# Antibody Fv replacements against a HIT domain-containing protein

The target was a HIT domain-containing protein from the Microgenomates group: MKDCIFCKIVSGDISSYKVYEDKDFLSFLDIRPLTKGNCLVIPKKHYSWTYDVPSFGKYFEVAKKVGLAAQKTFKSDWICFLTLGLEVPHAHIRVIPRYKNDLHEAVINLNRIENFSEKQMINFAKKISQIIN

The starting Fv, numbered sequentially along each chain, was: VH: DVQLQESGPSLVKPSQTLSLTCSVTGDAMDYAQWSWIRKFPGNRLEYMGYVNYKGSTYYNPSLKSRISITRDTSKNQYYLDLNSVTTEDTATYYCANTQFGYWGQGTLVTVSA VL: DIVLTQSPATLSVTPGNSVSLSCRASQSVYYLLHWYQQKSHESPRLLIKAAVLRESGIPSRFSGSGSGTDFTLSINSVETEDFGMYFCQQYFSKPRTFGGGTKLEIK

Predicted complex (target, then binder):
């Protein structure tokens, strides 16, 4: 919708570190990443919740593809997927590469935000995208 | 590193078109947007508009009938055309991606008879 | 247009003291607000991105806080190289807008 941050990213009104795009879905790095390589996967159409997305299975297949690419790129130890949706009412899957020493433990700490330079973020997105494509 | 550099005339006569080029080098991202900003005497900044990676443009309504922003992706260049300038258009002009914090060095353009 | 109101317009400070600069948006911009520093004859330098994230290479004495409509840039123990103009900029809504700026000057 017009006041939706993610709709503005889809339209290109807000810039993003894009890693994947197809007909129905867009993926980009989270600008408040929980870990290195943390991506979001969103439907291009505005749905409030992940379970509102008509192609729910295909949606998670895209999230898996992005997650595996991030894991290969950064050699993460495993991947977590989260669908909280509390801040932005547009469906998004958080794709979170996990590292043994990342300090998130068994419960993801949403307040533990990494800070990467713009150069790093551009490079991360480029590397992930190259693996996917 | 992404680097931006403005080029074009430093002096333009009233009623003419101000034309500037922004050259982008380094690891520019195709999905970014590229903007023109100007700084007036007295330190007021005005966001003039952008062209994004999809080729879509946005122009500040205060400039809508006079402004055009275009791009040449093969040359990694972005262009500003501002028609029918007056002395009130005297400013330092920047090309930038303000979301990622990349700015050119700026070019002072004086509009004077 | 979203109006960003910065206060104070001028802030005189003795080096070593701490200051806070305010930016208030006329409507919510979420966290999509940047803080820029601009010294005379230089291009703007990104200090704080997304309201709270310090850009690479920015000294730790700079920090940002806030979301929605009220934002603060804090400088702990101001140094002489910190004098200059400070602008907030929102990138949530078109047109992108800048605040009027705060001039930080030596007392």
């Amino acid at each position: 919708m017009k006041d939706c941050i993610f709709c503005k990213i889809v339209s290109g009104d807000i810039s993003s570190y894009k890693v994947y795009e197809d007909k129905d879905f867009l993926s980009f790095l989270d600008i408040r990443p929980l870990t290195k390589g943390n991506c979001l996967v969103i439907p291009k159409k505005h749905y409030s919740w992940t379970y509102d997305v008509p192609s729910f299975g295909k949606y998670f297949e895209v999230a898996k593809k992005v997650g595996l690419a991030a894991q290969k790129t950064f050699k993460s130890d495993w991947i977590c997927f989260l669908t909280l949706g509390l801040e932005v009412p547009h469906a998004h899957i958080r794709v979170i590469p996990r590292y043994k020493n990342d300090l998130h433990e068994a419960v993801i700490n949403l307040n533990r935000i990494e800070n990467f330079s713009e150069k790093q973020m551009i490079n991360f997105a480029k590397k992930i995208s190259q693996i996917i494509n | 590193d992404v680097q931006l550099q403005e080029s074009g005339p430093s002096l333009v006569k009233p009623s003419q078109t101000l034309s500037l080029t922004c050259s982008v080098t380094g690891d520019a991202m195709d999905y970014a947007q590229w903007s023109w900003i100007r700084k007036f005497p007295g330190n007021r900044l005005e966001y003039m508009g952008y062209v994004n990676y999809k080729g879509s443009t946005y122009y500040n309504p205060s400039l809508k009938s006079r402004i055009s922003i275009t791009r040449d992706t093969s040359k990694n260049q972005y262009y500003l055309d501002l028609n029918s300038v007056t002395t009130e258009d005297t400013a330092t002009y920047y090309c930038a991606n303000t979301q990622f914090g990349y700015w050119g060095q700026g070019t002072l353009v004086t509009v004077s008879a | 247009d979203i109006v960003l109101t910065q206060s104070p317009a001028t802030l005189s400070v003795t080096p070593g003291n701490s200051v806070s600069l305010s930016c208030r948006a006329s409507q919510s911009v979420y966290y999509l607000l940047h803080w820029y520093q601009q010294k005379s004859h230089e291009s703007p330098r990104l200090l704080i991105k997304a309201a709270v994230l310090r850009e690479s290479g920015i000294p730790s004495r700079f920090s940002g806080s806030g979301s929605g409509t009220d934002f603060t840039l804090s400088i702990n123990s101001v140094e002489t190289e910190d004098f200059g103009m400070y602008f907030c900029q929102q990138y949530f809504s078109k047109p992108r807008t800048f605040g009027g700026g705060t001039k930080l000057e030596i007392k």

All structures and outcomes here were computed predictions, not measurements.

## Design 1

VH F100L came with VL L53F/R54N. VH Phe100 had rested on target Ser15, Tyr17 and Glu118, and both VL residues had contacted target Asn115. With these in place, the target was predicted to be engaged worse than by the parent sequence.

VL Phe53 added target Arg32 and Ile113, and VL Asn54 retained a backbone hydrogen bond, but VH Leu100 reached only Glu118. Losing contact with Tyr17 may have outweighed the gains.

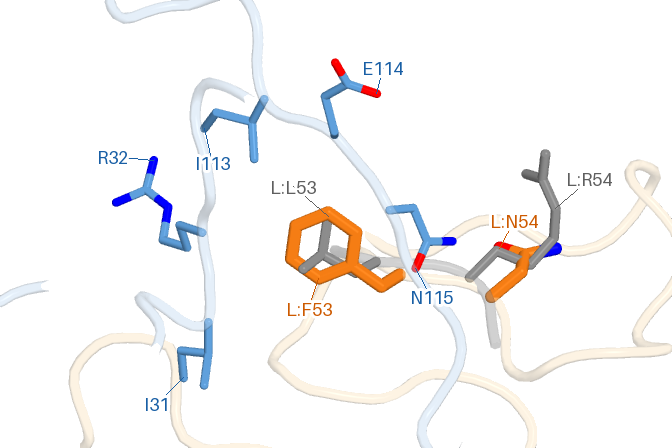
VL L53F/R54N beside target Arg32, Ile113 and Asn115, with old side chains gray, new ones orange and target residues blue. Each close-up shows one of several predicted models, with close polar atoms joined by dashes; the description keeps to bonds found in a majority of the models.

## Design 2

VH Y53D accompanied VL Y31F/S56E. VH Tyr53 had grazed target Val10, Gly12, Lys18 and Glu21; VL Tyr31 had covered target Ile31 and Arg32, and VL Ser56 target Ser117. Predicted affinity went up, and this became the parent sequence.

VL Phe31 kept both partners, suggesting that the hydroxyl was dispensable. VH Asp53 made no lasting contact and VL Glu56 only brushed Ser117, so the contacts left the gain unexplained.

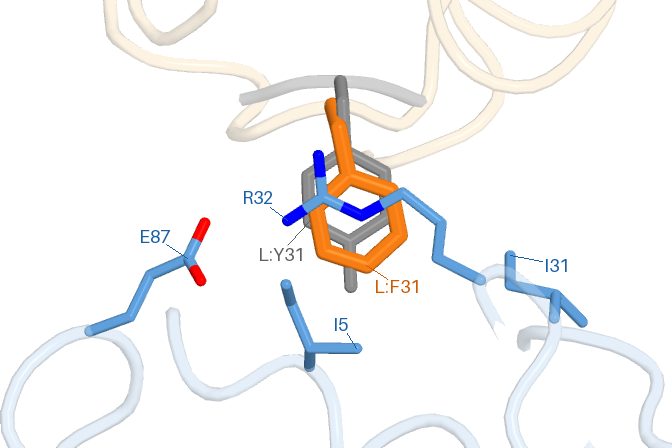
VL Y31F beside target Ile31 and Arg32.

## Design 3

VH Y31G/Q33M joined VL F92L. VH Tyr31 had hydrogen-bonded through its backbone to target Ser15, VH Gln33 had bonded to the target's Gly12 and Asp13 backbone, and VL Phe92 had covered target Asp3, Ile5 and Lys8. The prediction flagged a possible affinity loss.

VH Met33 found target Asp13, Ile14 and Ser15, but VH Gly31 made only glancing contacts and VL Leu92 kept just its backbone bond to Lys8. Glycine may have loosened CDR-H1.

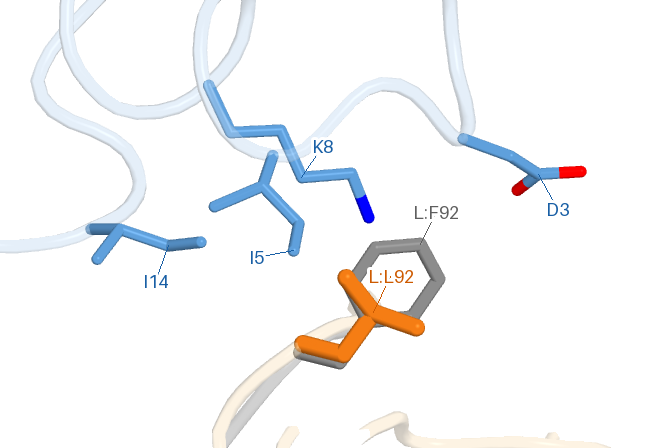
VL F92L beside target Asp3, Ile5 and Lys8.

## Design 4

VH Q99S was combined with VL L53Y/F92Y. VH Gln99 had hydrogen-bonded to the target's Ser15 backbone, while VL Leu53 lay against target Asn115 and VL Phe92 against target Asp3, Ile5 and Lys8. With these replacements, modelled engagement was far worse than the parent sequence's.

No reliable pose emerged, so new contacts could not be read. Serine was perhaps too short to reach Ser15, though either tyrosine could have contributed.

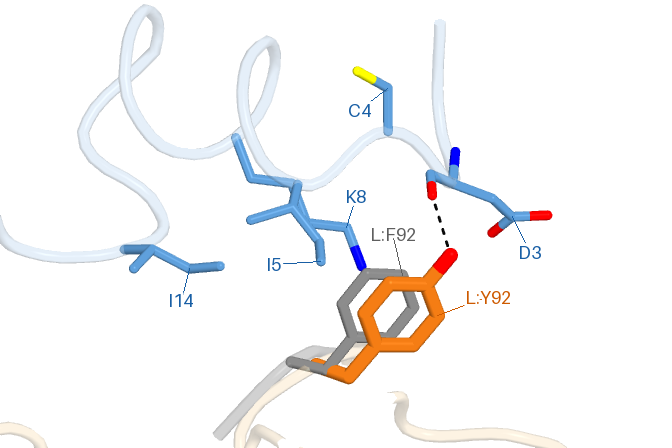
VL F92Y with target Asp3, Ile5 and Lys8.

## Design 5

VH M29I/Y102H came with VL L32N. VH Met29 had touched target Tyr17 and Ile122, VH Tyr102 target Glu118, and VL Leu32 target Ile5. Computed affinity dropped sharply.

VH His102 still hydrogen-bonded to Glu118, but VH Ile29 disengaged. VL Asn32 scarcely reached Ile5, which also lost VL Tyr30. A polar amide probably suited that hydrophobic patch poorly.

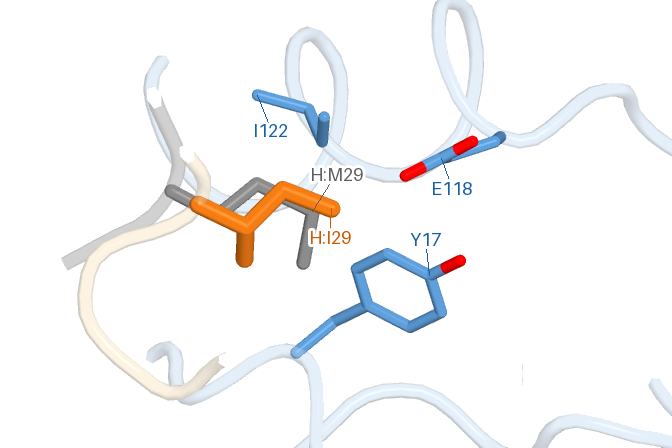
VH M29I with target Tyr17, Glu118 and Ile122.

## Design 6

VH Y31W accompanied VL Y91H/F92W. VH Tyr31 had bonded to target Ser15, VL Tyr91 had skimmed target Ile14 and Ile31, and VL Phe92 had covered target Asp3, Ile5 and Lys8. The set was flagged for a large predicted affinity loss.

VL Trp92 preserved most contacts and VL His91 grazed Ile14, but VH Trp31 held nothing steadily, and VH Tyr102 lost its bond to target Glu118. The bulky indole may have fitted CDR-H1 badly.

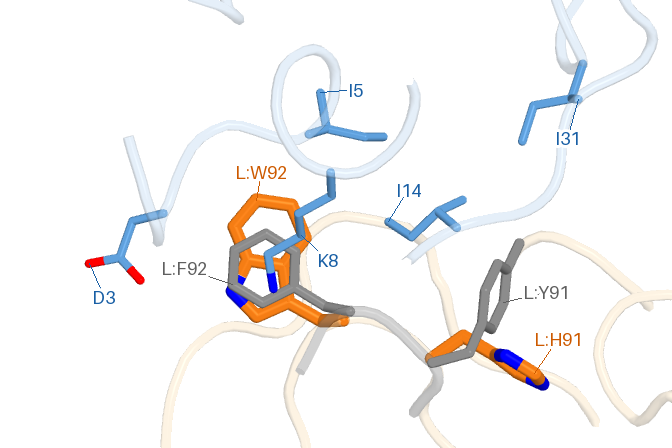
VL Y91H/F92W beside target Ile5, Lys8 and Ile14.

## Design 7

VH Q33V and VL F31Q replaced the glutamine bonded to target Gly12 and Asp13 and the ring lying on target Ile31 and Arg32. With both in place, the target was engaged less well in the model than by the parent sequence.

VH Val33 contacted target Ser15, VL Gln31 barely reached Arg32, and VH Tyr102 left target Glu118. A flexible amide was probably a poor substitute for a ring against isoleucine and arginine.

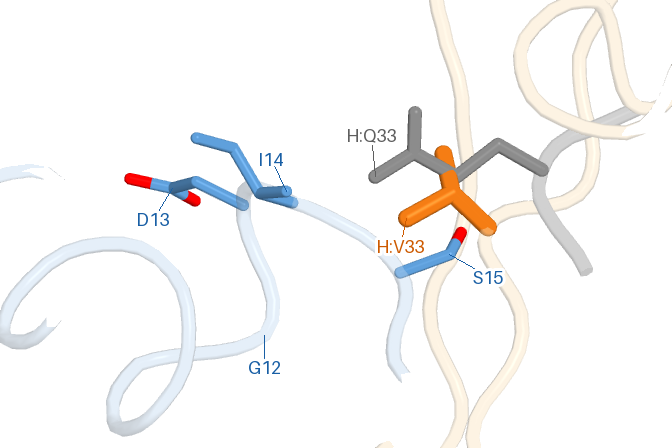
VH Q33V beside target Gly12, Asp13 and Ser15.

## Design 8

VH T57I/F100R joined VL V52I. Of the old residues, only VH Phe100 had steady partners: target Ser15, Tyr17 and Glu118. Predicted affinity rose, and all three replacements were carried forward.

VH Arg100 still lay against Tyr17 and Glu118, now hydrogen-bonding to the first and forming a salt bridge with the second. VL Ile52 reached target Arg32, while VH Ile57 stayed clear. Arginine plausibly helped by offering the reach and complementary charge that leucine lacked, though its effect was not isolated.

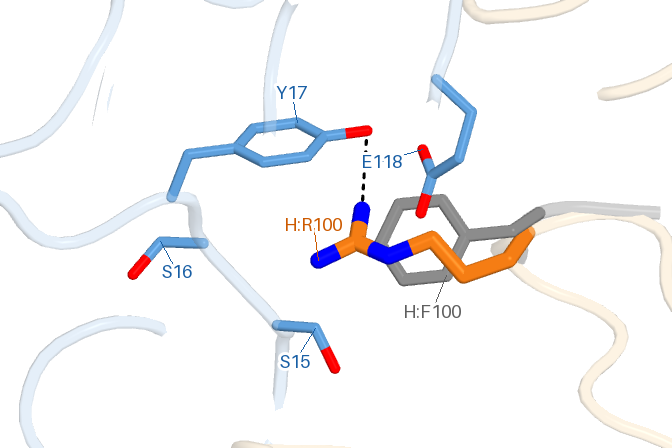
VH F100R beside target Tyr17 and Glu118.

## Design 9

VH Q33L was paired with VL P95L. VH Gln33 had bonded to the target's Gly12 and Asp13 backbone; VL Pro95 had no regular partner. The prediction flagged a possible affinity gain, making this the parent sequence.

VH Leu33 and Tyr50 settled against Asp13, and VH Asn52 gained a bond to the target's Ser11 backbone, although VL Arg96 lost its Asp13 salt bridge. Leucine may have seated this target loop more snugly than methionine or valine. VL Leu95 made no steady contact but could have acted indirectly.

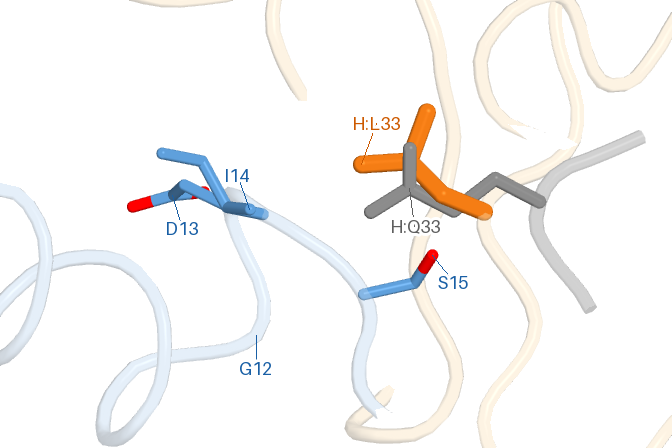
VH Q33L beside target Gly12 and Asp13.

## Design 10

VH Y102R came with VL L53F/R96Q. VH Tyr102 had bonded to target Glu118, VL Leu53 had touched target Asn115, and VL Arg96 had bonded to the target's Asp13 backbone. With these installed, predicted engagement fell far below the parent sequence's.

VH Arg102 formed a salt bridge to Glu118 while VH Arg100 lost its own, suggesting competition for one carboxylate. VL Gln96 lost contact, and VL Phe53 again spread onto target Arg32 and Ile113 without rescuing the design.

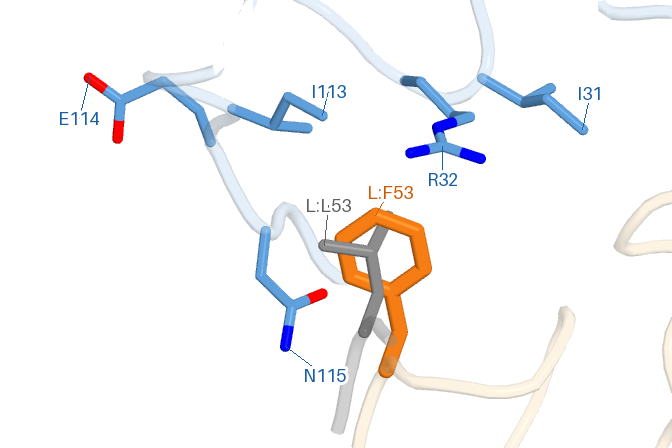
VL L53F beside target Arg32, Ile113 and Asn115.

## Design 11

VH Y50R accompanied VL R54Y. VH Tyr50 had both pressed against and hydrogen-bonded to target Asp13; the VL Arg54 backbone had bonded to target Asn115. Computed affinity went down.

VH Arg50 made a salt bridge with Asp13, and VL Tyr54 added packing against Asn115. However, VH Asn52 released target Ser11 and Gly12, so the new charge pair may have cost the loop its fit.

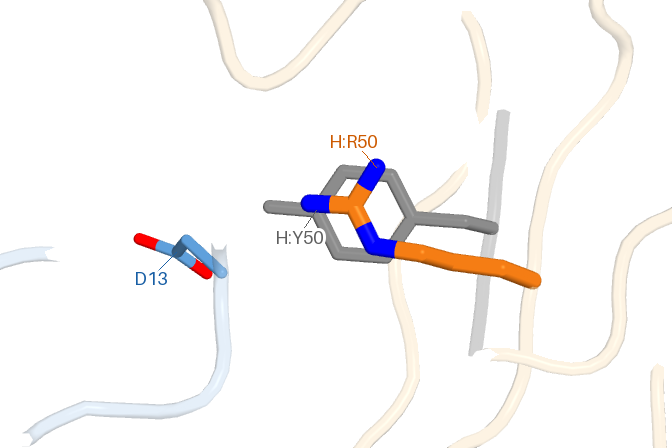
VH Y50R beside target Asp13.

## Design 12

VH Y50A joined VL E56D/S93A. VH Tyr50 had held target Asp13, VL Glu56 had met target Ser117, and VL Ser93 had brushed target Lys8. The model flagged a possible loss of affinity.

Both VL contacts persisted, whereas VH Ala50 fell short of Asp13 and VH Leu33 lost it too. Removing the tyrosine was the likeliest cause.

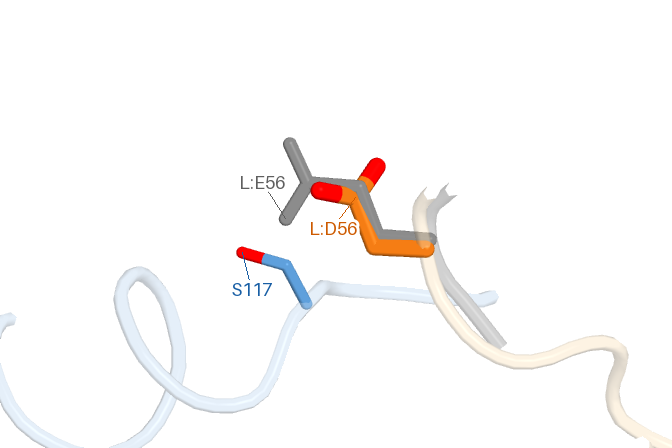
VL E56D beside target Ser117.

## Design 13

VH Y31W/N52D came with VL Y30F. VH Tyr31 had skimmed target Ser15 and Lys18, VH Asn52 had bonded to the target's Ser11 and Gly12 backbone, and VL Tyr30 had covered target Ile5. With these in place, the target was predicted to be engaged far worse than by the parent sequence.

VL Phe30 kept Ile5, but neither new VH residue held contact. Aspartate cannot donate hydrogen bonds to backbone carbonyls as asparagine can, and target Asp13 might have repelled it. VH Trp31 was again a suspect.

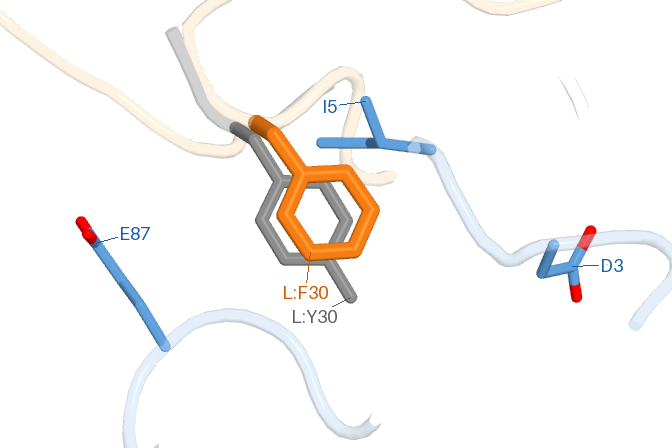
VL Y30F beside target Asp3, Ile5 and Glu87.

## Design 14

VH Y50F and VL R96H altered two hydrogen-bond partners of target Asp13, one for its side chain and one for its backbone. Predicted affinity declined.

VH Phe50 only grazed Asp13, and VL His96 made no lasting contact. The tyrosine hydroxyl and arginine's reach may both have mattered.

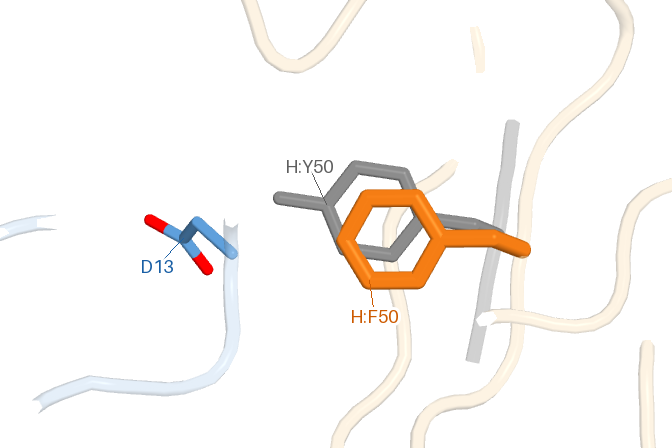
VH Y50F beside target Asp13.

## Design 15

VL Y30H/F92L changed two rings lying on target Ile5, with VL Phe92 also touching target Asp3 and Lys8. The prediction flagged essentially unchanged affinity, and the parent sequence stayed.

Both new residues still met Ile5, and VL Leu92 lost Asp3 but kept its backbone bond to Lys8. This patch apparently tolerated some variation while Ile5 remained covered.

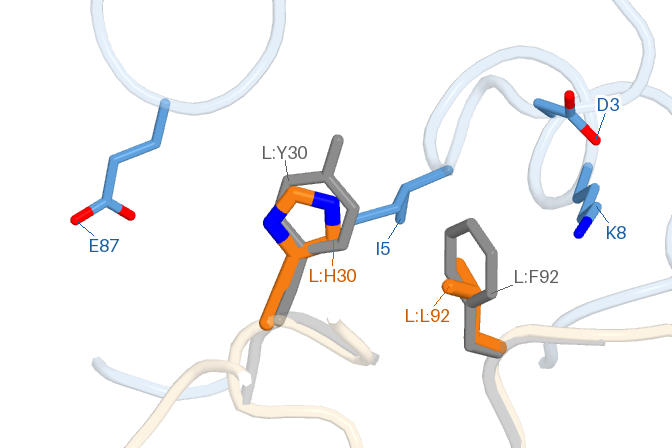
VL Y30H/F92L beside target Asp3, Ile5 and Lys8.

## What the predictions favored

Design 9 was best overall, with predicted binding far better than the start's. It carried VH Q33L/Y53D/T57I/F100R and VL Y31F/V52I/S56E/P95L: VH: DVQLQESGPSLVKPSQTLSLTCSVTGDAMDYALWSWIRKFPGNRLEYMGYVNDKGSIYYNPSLKSRISITRDTSKNQYYLDLNSVTTEDTATYYCANTQRGYWGQGTLVTVSA VL: DIVLTQSPATLSVTPGNSVSLSCRASQSVYFLLHWYQQKSHESPRLLIKAAILREEGIPSRFSGSGSGTDFTLSINSVETEDFGMYFCQQYFSKLRTFGGGTKLEIK

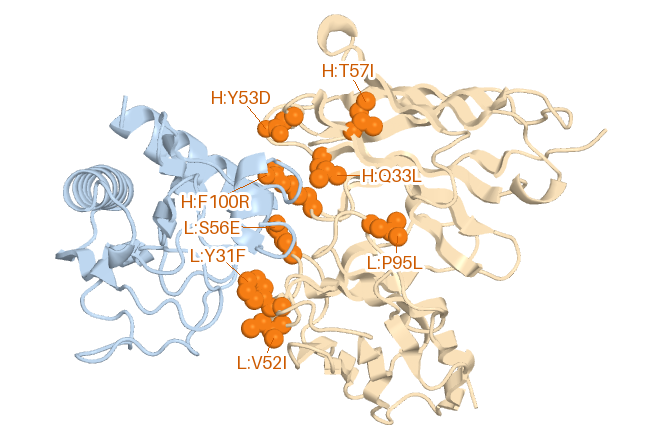
The final complex, with the target pale blue, the binder pale orange and side chains differing from the start as orange spheres.

The predictions favored hydrogen-bond donors along the target's Ser11 to Ser15 loop: VH Tyr50, Asn52 and Gln99 and VL Arg96, with VH Leu33 supplying packing. Target Glu118 was best met by one arginine, VH Arg100, alongside VH Tyr102. Target Ile5 suited nonpolar cover from VL positions 30, 32 and 92, and target Ile31 and Arg32 an aromatic ring at VL 31.

Because replacements always came in groups, individual preferences remained inferences. The predictions argued against glycine or tryptophan at VH 31, aspartate at VH 52, a second arginine at VH 102, amides at VL 31 or 32, aromatics at VL 53, and giving up VH Tyr50 or VL Arg96.